Student: The target is a porin domain-containing protein from Burkholderiales: MNLRNSTLTAACCAATCLWAAPARANLQIYGALDSFLQYARIGSQTSVGLMSGGASTSRFGFIGSEDLGGGLRASFRLESGFDLMSGRPQSATSLYNREANVALGSERWGTIKLGKQYPAIVPEAADPFYLVGQLSPFASTAIVGSDLGRGAASLPGRIENAISYKTPTYGGLDVTVLYAFRNAAGASPIASNAGAVANFARGPLMLSGAYNAIWAATSSTPGGAPDGPRTDSVMASASYAFGPTLASFAYTLMRPTAPGTLVAQVYSVGAIWQRGPYALRADIAYRTIAGQASHALGALLGYDYQFSKLTGVYVRVGGFRNTGQSALSFGSAPLTAPGMSSTVFALGLRQKF

The starting design is an 85-residue minibinder: SREELLEEFYRKLQKLVNVLRNYDLSQRGRTYVRFQANYFMSELKELDKRSDEEIEELVEDIDSRLFWFVAEFGDDIPDFDELLE

Predicted complex (target, then binder):
């Protein structure tokens, strides 16, 4: 028997097996069920309620991926938010309101993602309360632009009709760029959003910087100019790890470009301590509006206990104070007039699957 | 013993690195794990300078990070139990 023929046969079989290896799409179904009881003072009024999504949005989703060979991977995510207290969808008009995307990428050349996705912002981990709209001082201040005048936009939590590219990581640095379309006939501009975020990590330090351009929808600016009003958003964060503690600082700027609009800045400082099944969290966020005596100060303290990786309970205590025309608060405790205050105490249960 | 602590630190750090290699993480989950892995990799380089008590604390810190990563971002990891073994 010829050893060259045996070696060639083995090589052909190995190559055939590699080329014939089945692509496997792994489908995972996942979700979170999050409920909390809240006592709140809103101005002079008291409220008590049972609410959804205090530590994370109640949601379900499907994720999957496929190894295409040669380091190339295709993936998808579909995620729907809902109100656990009523069973109703979070959005009446969008079933997969949180994510609906496909992606293709590799560790070598990066990742392209198409569809409904997160904007290019600082990481959730830079906020001790992970940008949860119901109960986060940073989330309730950093993205708000709707009170800055006609033509001003807030930064949306999700961007529709988007394409993004994330670079591979080089020397602790990665960059994501994003562009999104209005998908409307005659749109001017054709963009709804454009942005970029850079993340840098070295040792105990993580730094992030982001820019987003947000164009108001035509219906939100009646008789609007062909170019549509833009709001510019800048975000920066620094996080530092000290053993069980992660401390973070964040800064944001919201600058609408429409005439007569105002500029807002937010400063946030916070920390998470995590050991065993216990976590402690704190955040303070301060928002100013240039040229006005309009300020918002939010603070939240949190305690978490996990019975397991999937099931935990939590406590949140905090509030908002406003001056001038400011009327910001947690999503769970909205205000009805400028200058009002809120105070919240929440006790919650979260289960994941 | 010190040798047992060092072995435990290396093993747990390898688990954290394996999360990055073996799981298709979301942007938020990947950023978190990546930050934590970089932190503990930097401590690995300084491990000879640490007391036994400091190494024991680092081992506990990695355990807590793995636990809380799964608790906070576990919808990115299909097989949670493999991560903690």

Where do they meet?

Tutor: Mostly along the target's strands and adjoining loops. On binder helix 2, Phe35 lies against target Pro204, Met206, Ala241 and Leu246. On binder helix 3, Phe67 and Trp68 cover the area around target Pro277 and Gln306. The binder's loops add salt bridges. Every structure here, and every gain, loss or lack of change in binding, is a computed estimate rather than a measurement.

Student: True or false: in the binder, Phe35Glu + Phe67His changes binding very little.

Tutor: False; predicted binding deteriorates sharply. The binder can no longer be placed reliably, so there are no new contacts to inspect. Putting a charge against a largely nonpolar patch is plausibly costly, but Phe67 changes too, so neither substitution takes the blame alone. The starting design stays.

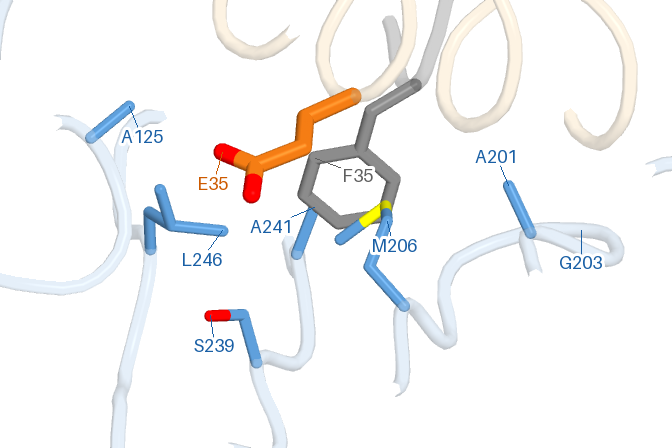
Phe35Glu near target Met206, Ala241 and Leu246, with the old side chain gray, the new one orange and target residues blue. Dashes in these pictures mark polar contacts in a single prediction; the text goes by what most predictions agree on, which may be fewer bonds.

Student: Is Phe35Trp + Asn38Tyr, both on helix 2, likely to make the binder stickier?

Tutor: Yes, likely stickier. Trp35 covers much the same patch as phenylalanine and adds a hydrogen bond to the backbone of target Pro204. Tyr38 keeps asparagine's contact with target Ala201 and also reaches Gly172. Larger aromatics with polar groups seem to suit this mix of nonpolar surface and accessible backbone, though their contributions can't be separated. This becomes the best design so far.

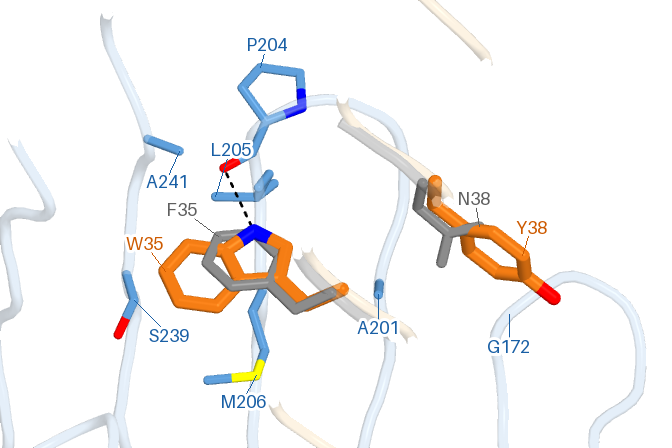
Phe35Trp + Asn38Tyr with target Gly172, Ala201, Pro204 and Met206.

Student: Does Arg34His, on the same helix, do anything to binding at all?

Tutor: Not really; it's predicted to be neutral. Arginine's hydrogen bond to target Thr169 and salt bridge with Asp174 disappear. In a shifted pose, histidine rests against target Ala201 and Met206 and hydrogen-bonds to the Gly203 backbone. The exchange may balance out in this design, and Arg34 stays.

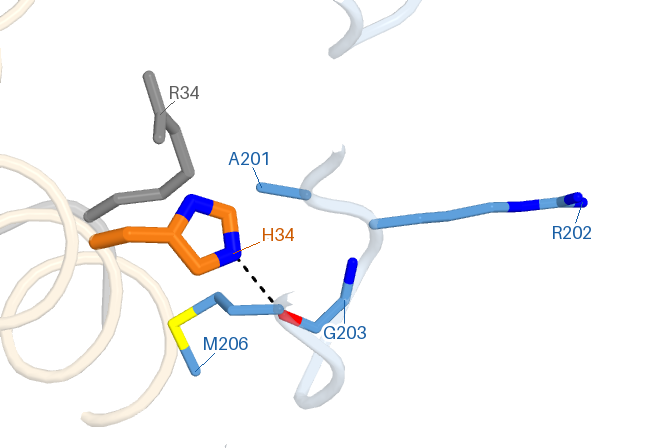
Arg34His near target Ala201, Gly203 and Met206, with the old binder overlaid on the new pose.

Student: Assume Phe67Met + Pro78Trp is introduced. Is binding predicted to drop?

Tutor: Yes, it's predicted to drop. Met67 touches the same target residues as phenylalanine: Pro277, Gln306, Ser308 and Lys309. In the loop after helix 3, Trp78 meets target Asn26 and Ser65, whereas proline meets Gln28. The binder shifts, and its Arg34 loses the hydrogen bond to target Thr169. Replacing a rigid proline with a bulky ring could disturb the loop, but either substitution may be responsible. Neither is kept.

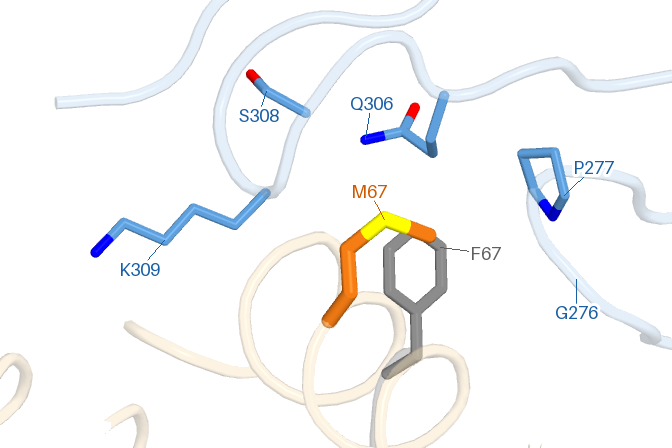
Phe67Met with target Pro277, Gln306, Ser308 and Lys309.

Student: True or false: compared with the best design so far, Ser26Met + Glu72Ser changes binding very little.

Tutor: True, as modelled. In the loop before helix 2, Met26 leans on target Arg77, which serine only grazes. On helix 3, Ser72 still touches target Tyr130 but gives up glutamate's hydrogen bonds and its salt bridge with target Arg281. It also removes a negative charge near target Asp304, so gains and losses may cancel. The pair isn't carried forward.

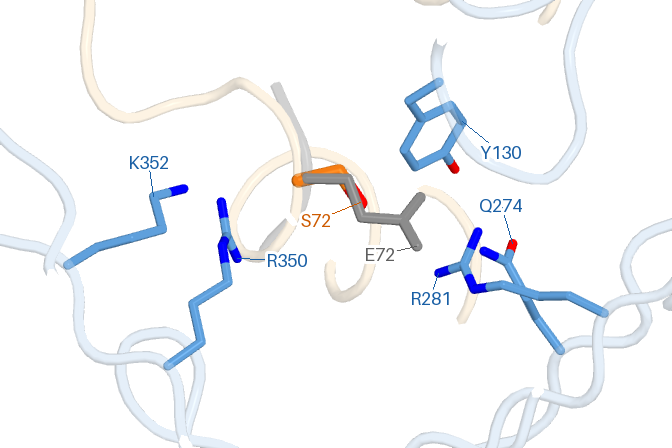
Glu72Ser with target Tyr130, Gln274 and Arg281.

Student: Is Tyr32Ile + Phe67Asp likely to make the binder stickier?

Tutor: No, binding is likely unchanged. On helix 2, tyrosine makes only glancing contact, while Ile32 settles against target Ala125 and Tyr130. Asp67 keeps target Ser308 and Lys309 but loses Pro277 and Gln306, and the pose moves. Better nonpolar packing at one position may offset poorer packing at the other. Neither is adopted.

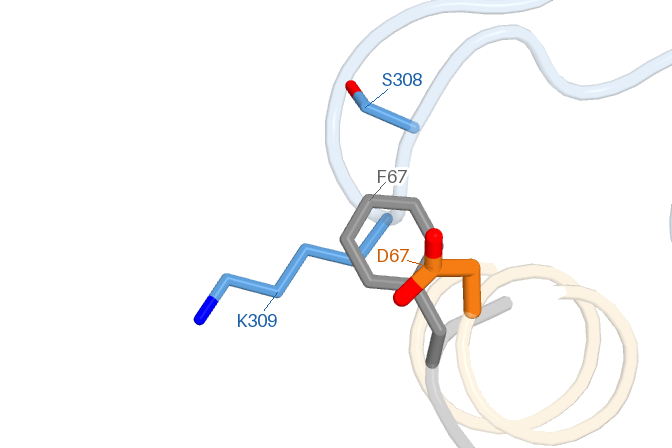
Phe67Asp beside target Ser308 and Lys309, with the old binder overlaid on the new pose.

Student: Does Ser26Asp do anything to binding?

Tutor: Yes, it's predicted to weaken it. You might expect aspartate to pair with target Arg77, which serine brushes, but it finds no lasting partner. The binder moves, breaking its Arg28 salt bridge to target Glu124 and its Trp35 hydrogen bond to target Pro204. The cost seems to come from that wider rearrangement, and Ser26 stays.

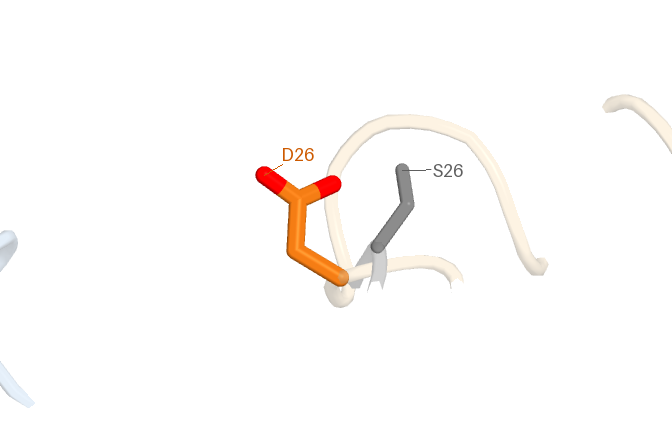
Ser26Asp, with the old binder overlaid on the new pose and no target residue near enough to show.

Student: Suppose Asp79Asn goes into the loop after helix 3. Is binding predicted to drop?

Tutor: No, it's predicted to rise. Aspartate hardly reaches target Gln28, whereas Asn79 forms a hydrogen bond to it involving the backbone. Binder Tyr32 gains contact with target Ala125, and binder Asp75 settles against target Lys352, no longer close to the like charge of target Glu79. Removing a charge from this acidic loop may help it seat. Asn79 joins Trp35 and Tyr38 in the best design so far.

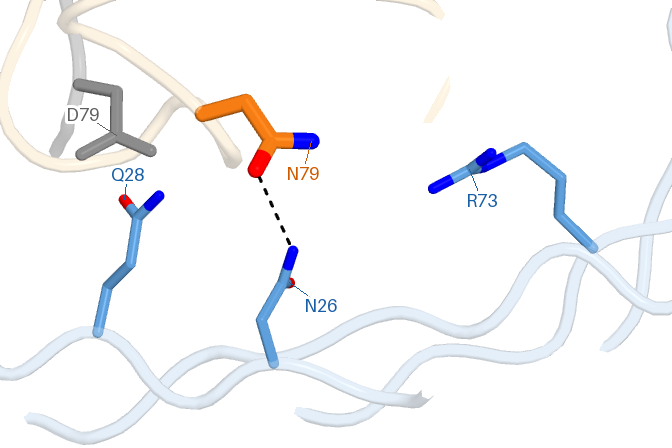
Asp79Asn near target Asn26, Gln28 and Arg73, with the old binder overlaid on the new pose.

Student: True or false: Ala71Leu, on helix 3, changes binding very little.

Tutor: False; computed binding deteriorates. Alanine sits against target Gln306, with a backbone hydrogen bond to Lys352. Leucine adds target Leu310 and Arg350 but loses that bond. The pose shifts, taking binder Thr31 off target Pro123 and Asn199. A small side chain probably lets the helix sit closer, so Ala71 stays.

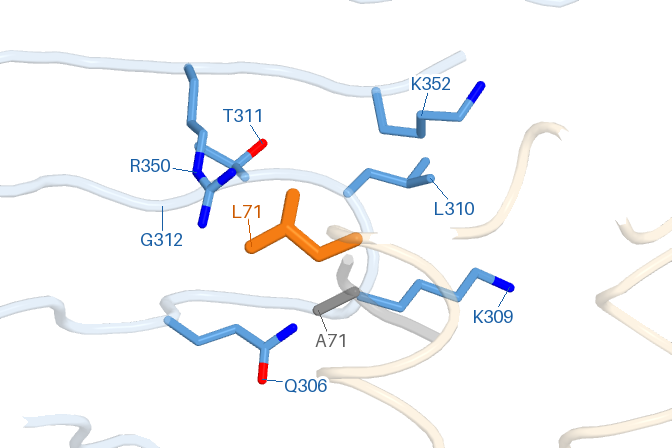
Ala71Leu with target Gln306, Leu310, Arg350 and Lys352.

Student: Is Arg21Lys, on helix 1, likely to make the binder stickier?

Tutor: No, it likely makes no difference. Both side chains are positive and only skim target Glu107, so little seems to be at stake at this edge of the interface. Arg21 remains.

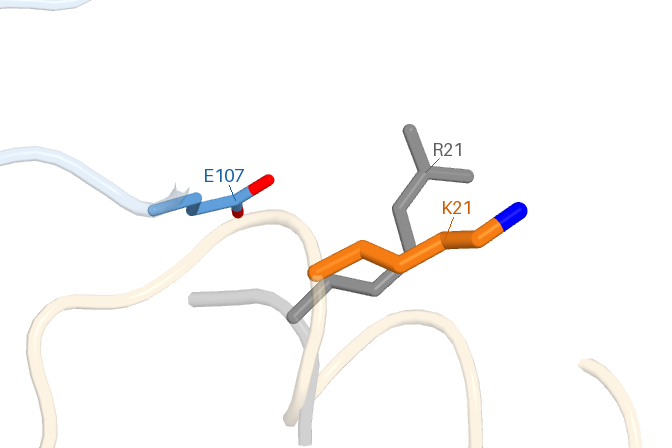
Arg21Lys beside target Glu107.

Student: Does Ser64Tyr, on helix 3, affect binding at all?

Tutor: Yes, it weakens predicted binding. Serine hydrogen-bonds to the backbone of target Gly276. Tyrosine trades that bond for packing against target Gly276 and Pro277, and the binder shifts, losing contacts at its Thr31 and Tyr32. This target loop appears to suit a short polar group better than a large ring. Ser64 is retained.

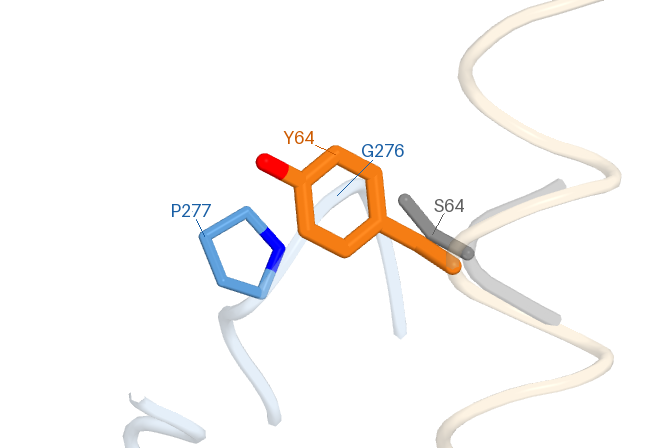
Ser64Tyr by target Gly276 and Pro277, with the old binder overlaid on the new pose.

Student: Assume Arg34His is introduced now, with Asn79 present. Is binding predicted to drop?

Tutor: Yes, it's predicted to drop steeply. Histidine again exchanges target Thr169 and the Asp174 salt bridge for Ala201, Met206 and the Gly203 backbone. The shifted pose also brings binder Arg28 near target Arg77, a like charge. The local exchange resembles the earlier, neutral round, so it doesn't explain the size of this loss. A substitution tolerated in one design can evidently be costly in a close relative. Arg34 stays.

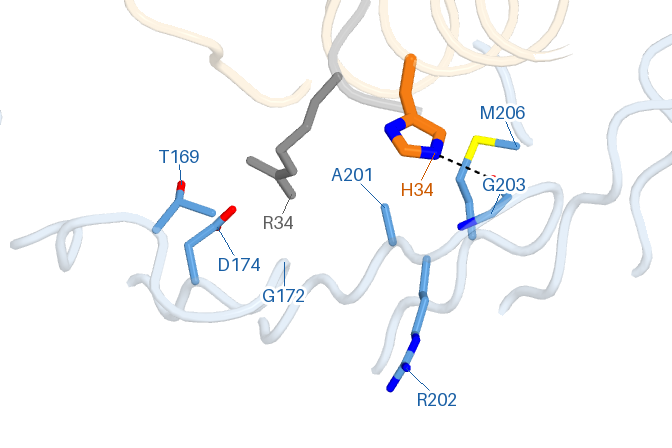
Arg34His with target Thr169, Asp174, Ala201, Gly203 and Met206.

Student: True or false: Gln27Leu + Ala71Leu changes binding very little.

Tutor: False; binding is expected to deteriorate. In the loop before helix 2, glutamine only just reaches target Lys113, while Leu27 lies against target Pro123 and Asn199. Leu71 again loses the hydrogen bond to target Lys352, and the pose moves. The added loop packing apparently fails to rescue Ala71Leu, and the pair is set aside.

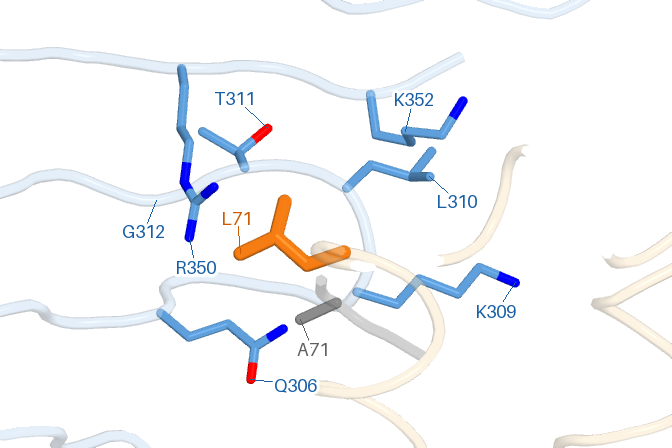
Ala71Leu among target Gln306, Leu310, Arg350 and Lys352.

Student: Is Ala71Leu + Pro78Leu likely to make the binder stickier?

Tutor: No, likely less sticky. Leu78 keeps proline's current contact with target Ile63 and adds Gln28. Leu71 meets target Gln306 and Arg350, without the Lys352 bond, and the binder shifts again. Ala71Leu alone lowers predicted binding, so it is the likelier cause, leaving the effect of Leu78 uncertain. Neither is kept.

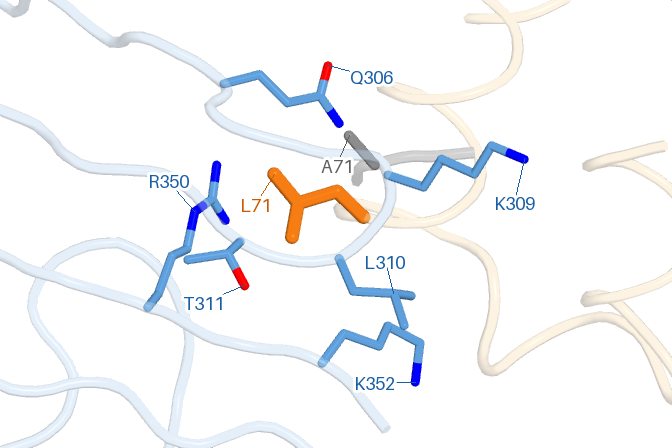
Ala71Leu near target Gln306, Arg350 and Lys352.

Student: Does Arg28His + Leu84Phe do anything to binding?

Tutor: Yes, it weakens it in the prediction. In the loop before helix 2, His28 touches target Glu124 but lacks arginine's salt bridge, as expected of a mostly uncharged side chain. On helix 4, Phe84 rests on target Lys309, which leucine scarcely reaches. The lost charge pair and a shifted pose may outweigh that packing, but neither substitution is isolated. Both are dropped.

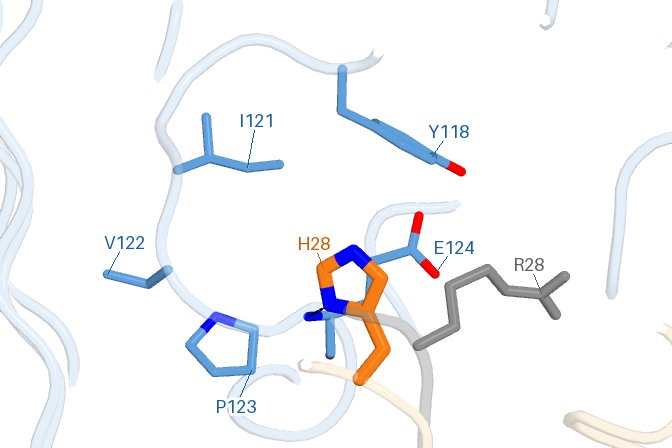
Arg28His near target Tyr118, Pro123 and Glu124, with the old binder overlaid on the new pose.

Student: Where does that leave the design?

Tutor: The overall best carries Phe35Trp + Asn38Tyr + Asp79Asn. Its interface is modelled with confidence, and it is predicted to bind far better than the start. Its sequence is: SREELLEEFYRKLQKLVNVLRNYDLSQRGRTYVRWQAYYFMSELKELDKRSDEEIEELVEDIDSRLFWFVAEFGDDIPNFDELLE

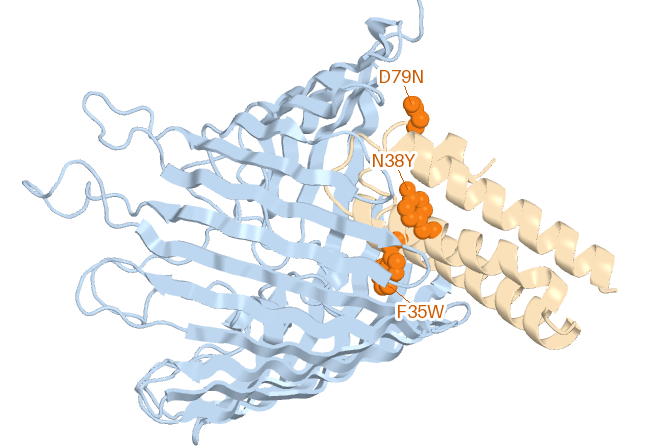
The final complex, with the target pale blue, the binder pale orange and the side chains from Phe35Trp + Asn38Tyr + Asp79Asn as orange spheres.

Student: What does this target want from a binder?

Tutor: The predictions favor large aromatics on binder helix 2, with Trp35 and Tyr38 together covering the area around target Ala201, Pro204 and Met206. Binder Tyr39 and Trp68 also make broad contacts, though no round varies them. On helix 3, the predictions favor small residues, Ser64 and Ala71, that preserve hydrogen bonds involving backbone. They also favor neutral asparagine at binder position 79, Arg34 facing target Asp174 and, less certainly, Arg28 facing target Glu124.

They argue against bulk at binder positions 64 and 71, aspartate at 26, histidine at 34 alongside Asn79, and Phe35Glu + Phe67His. Extra packing at one spot is often a poor trade when it displaces the rest of the interface.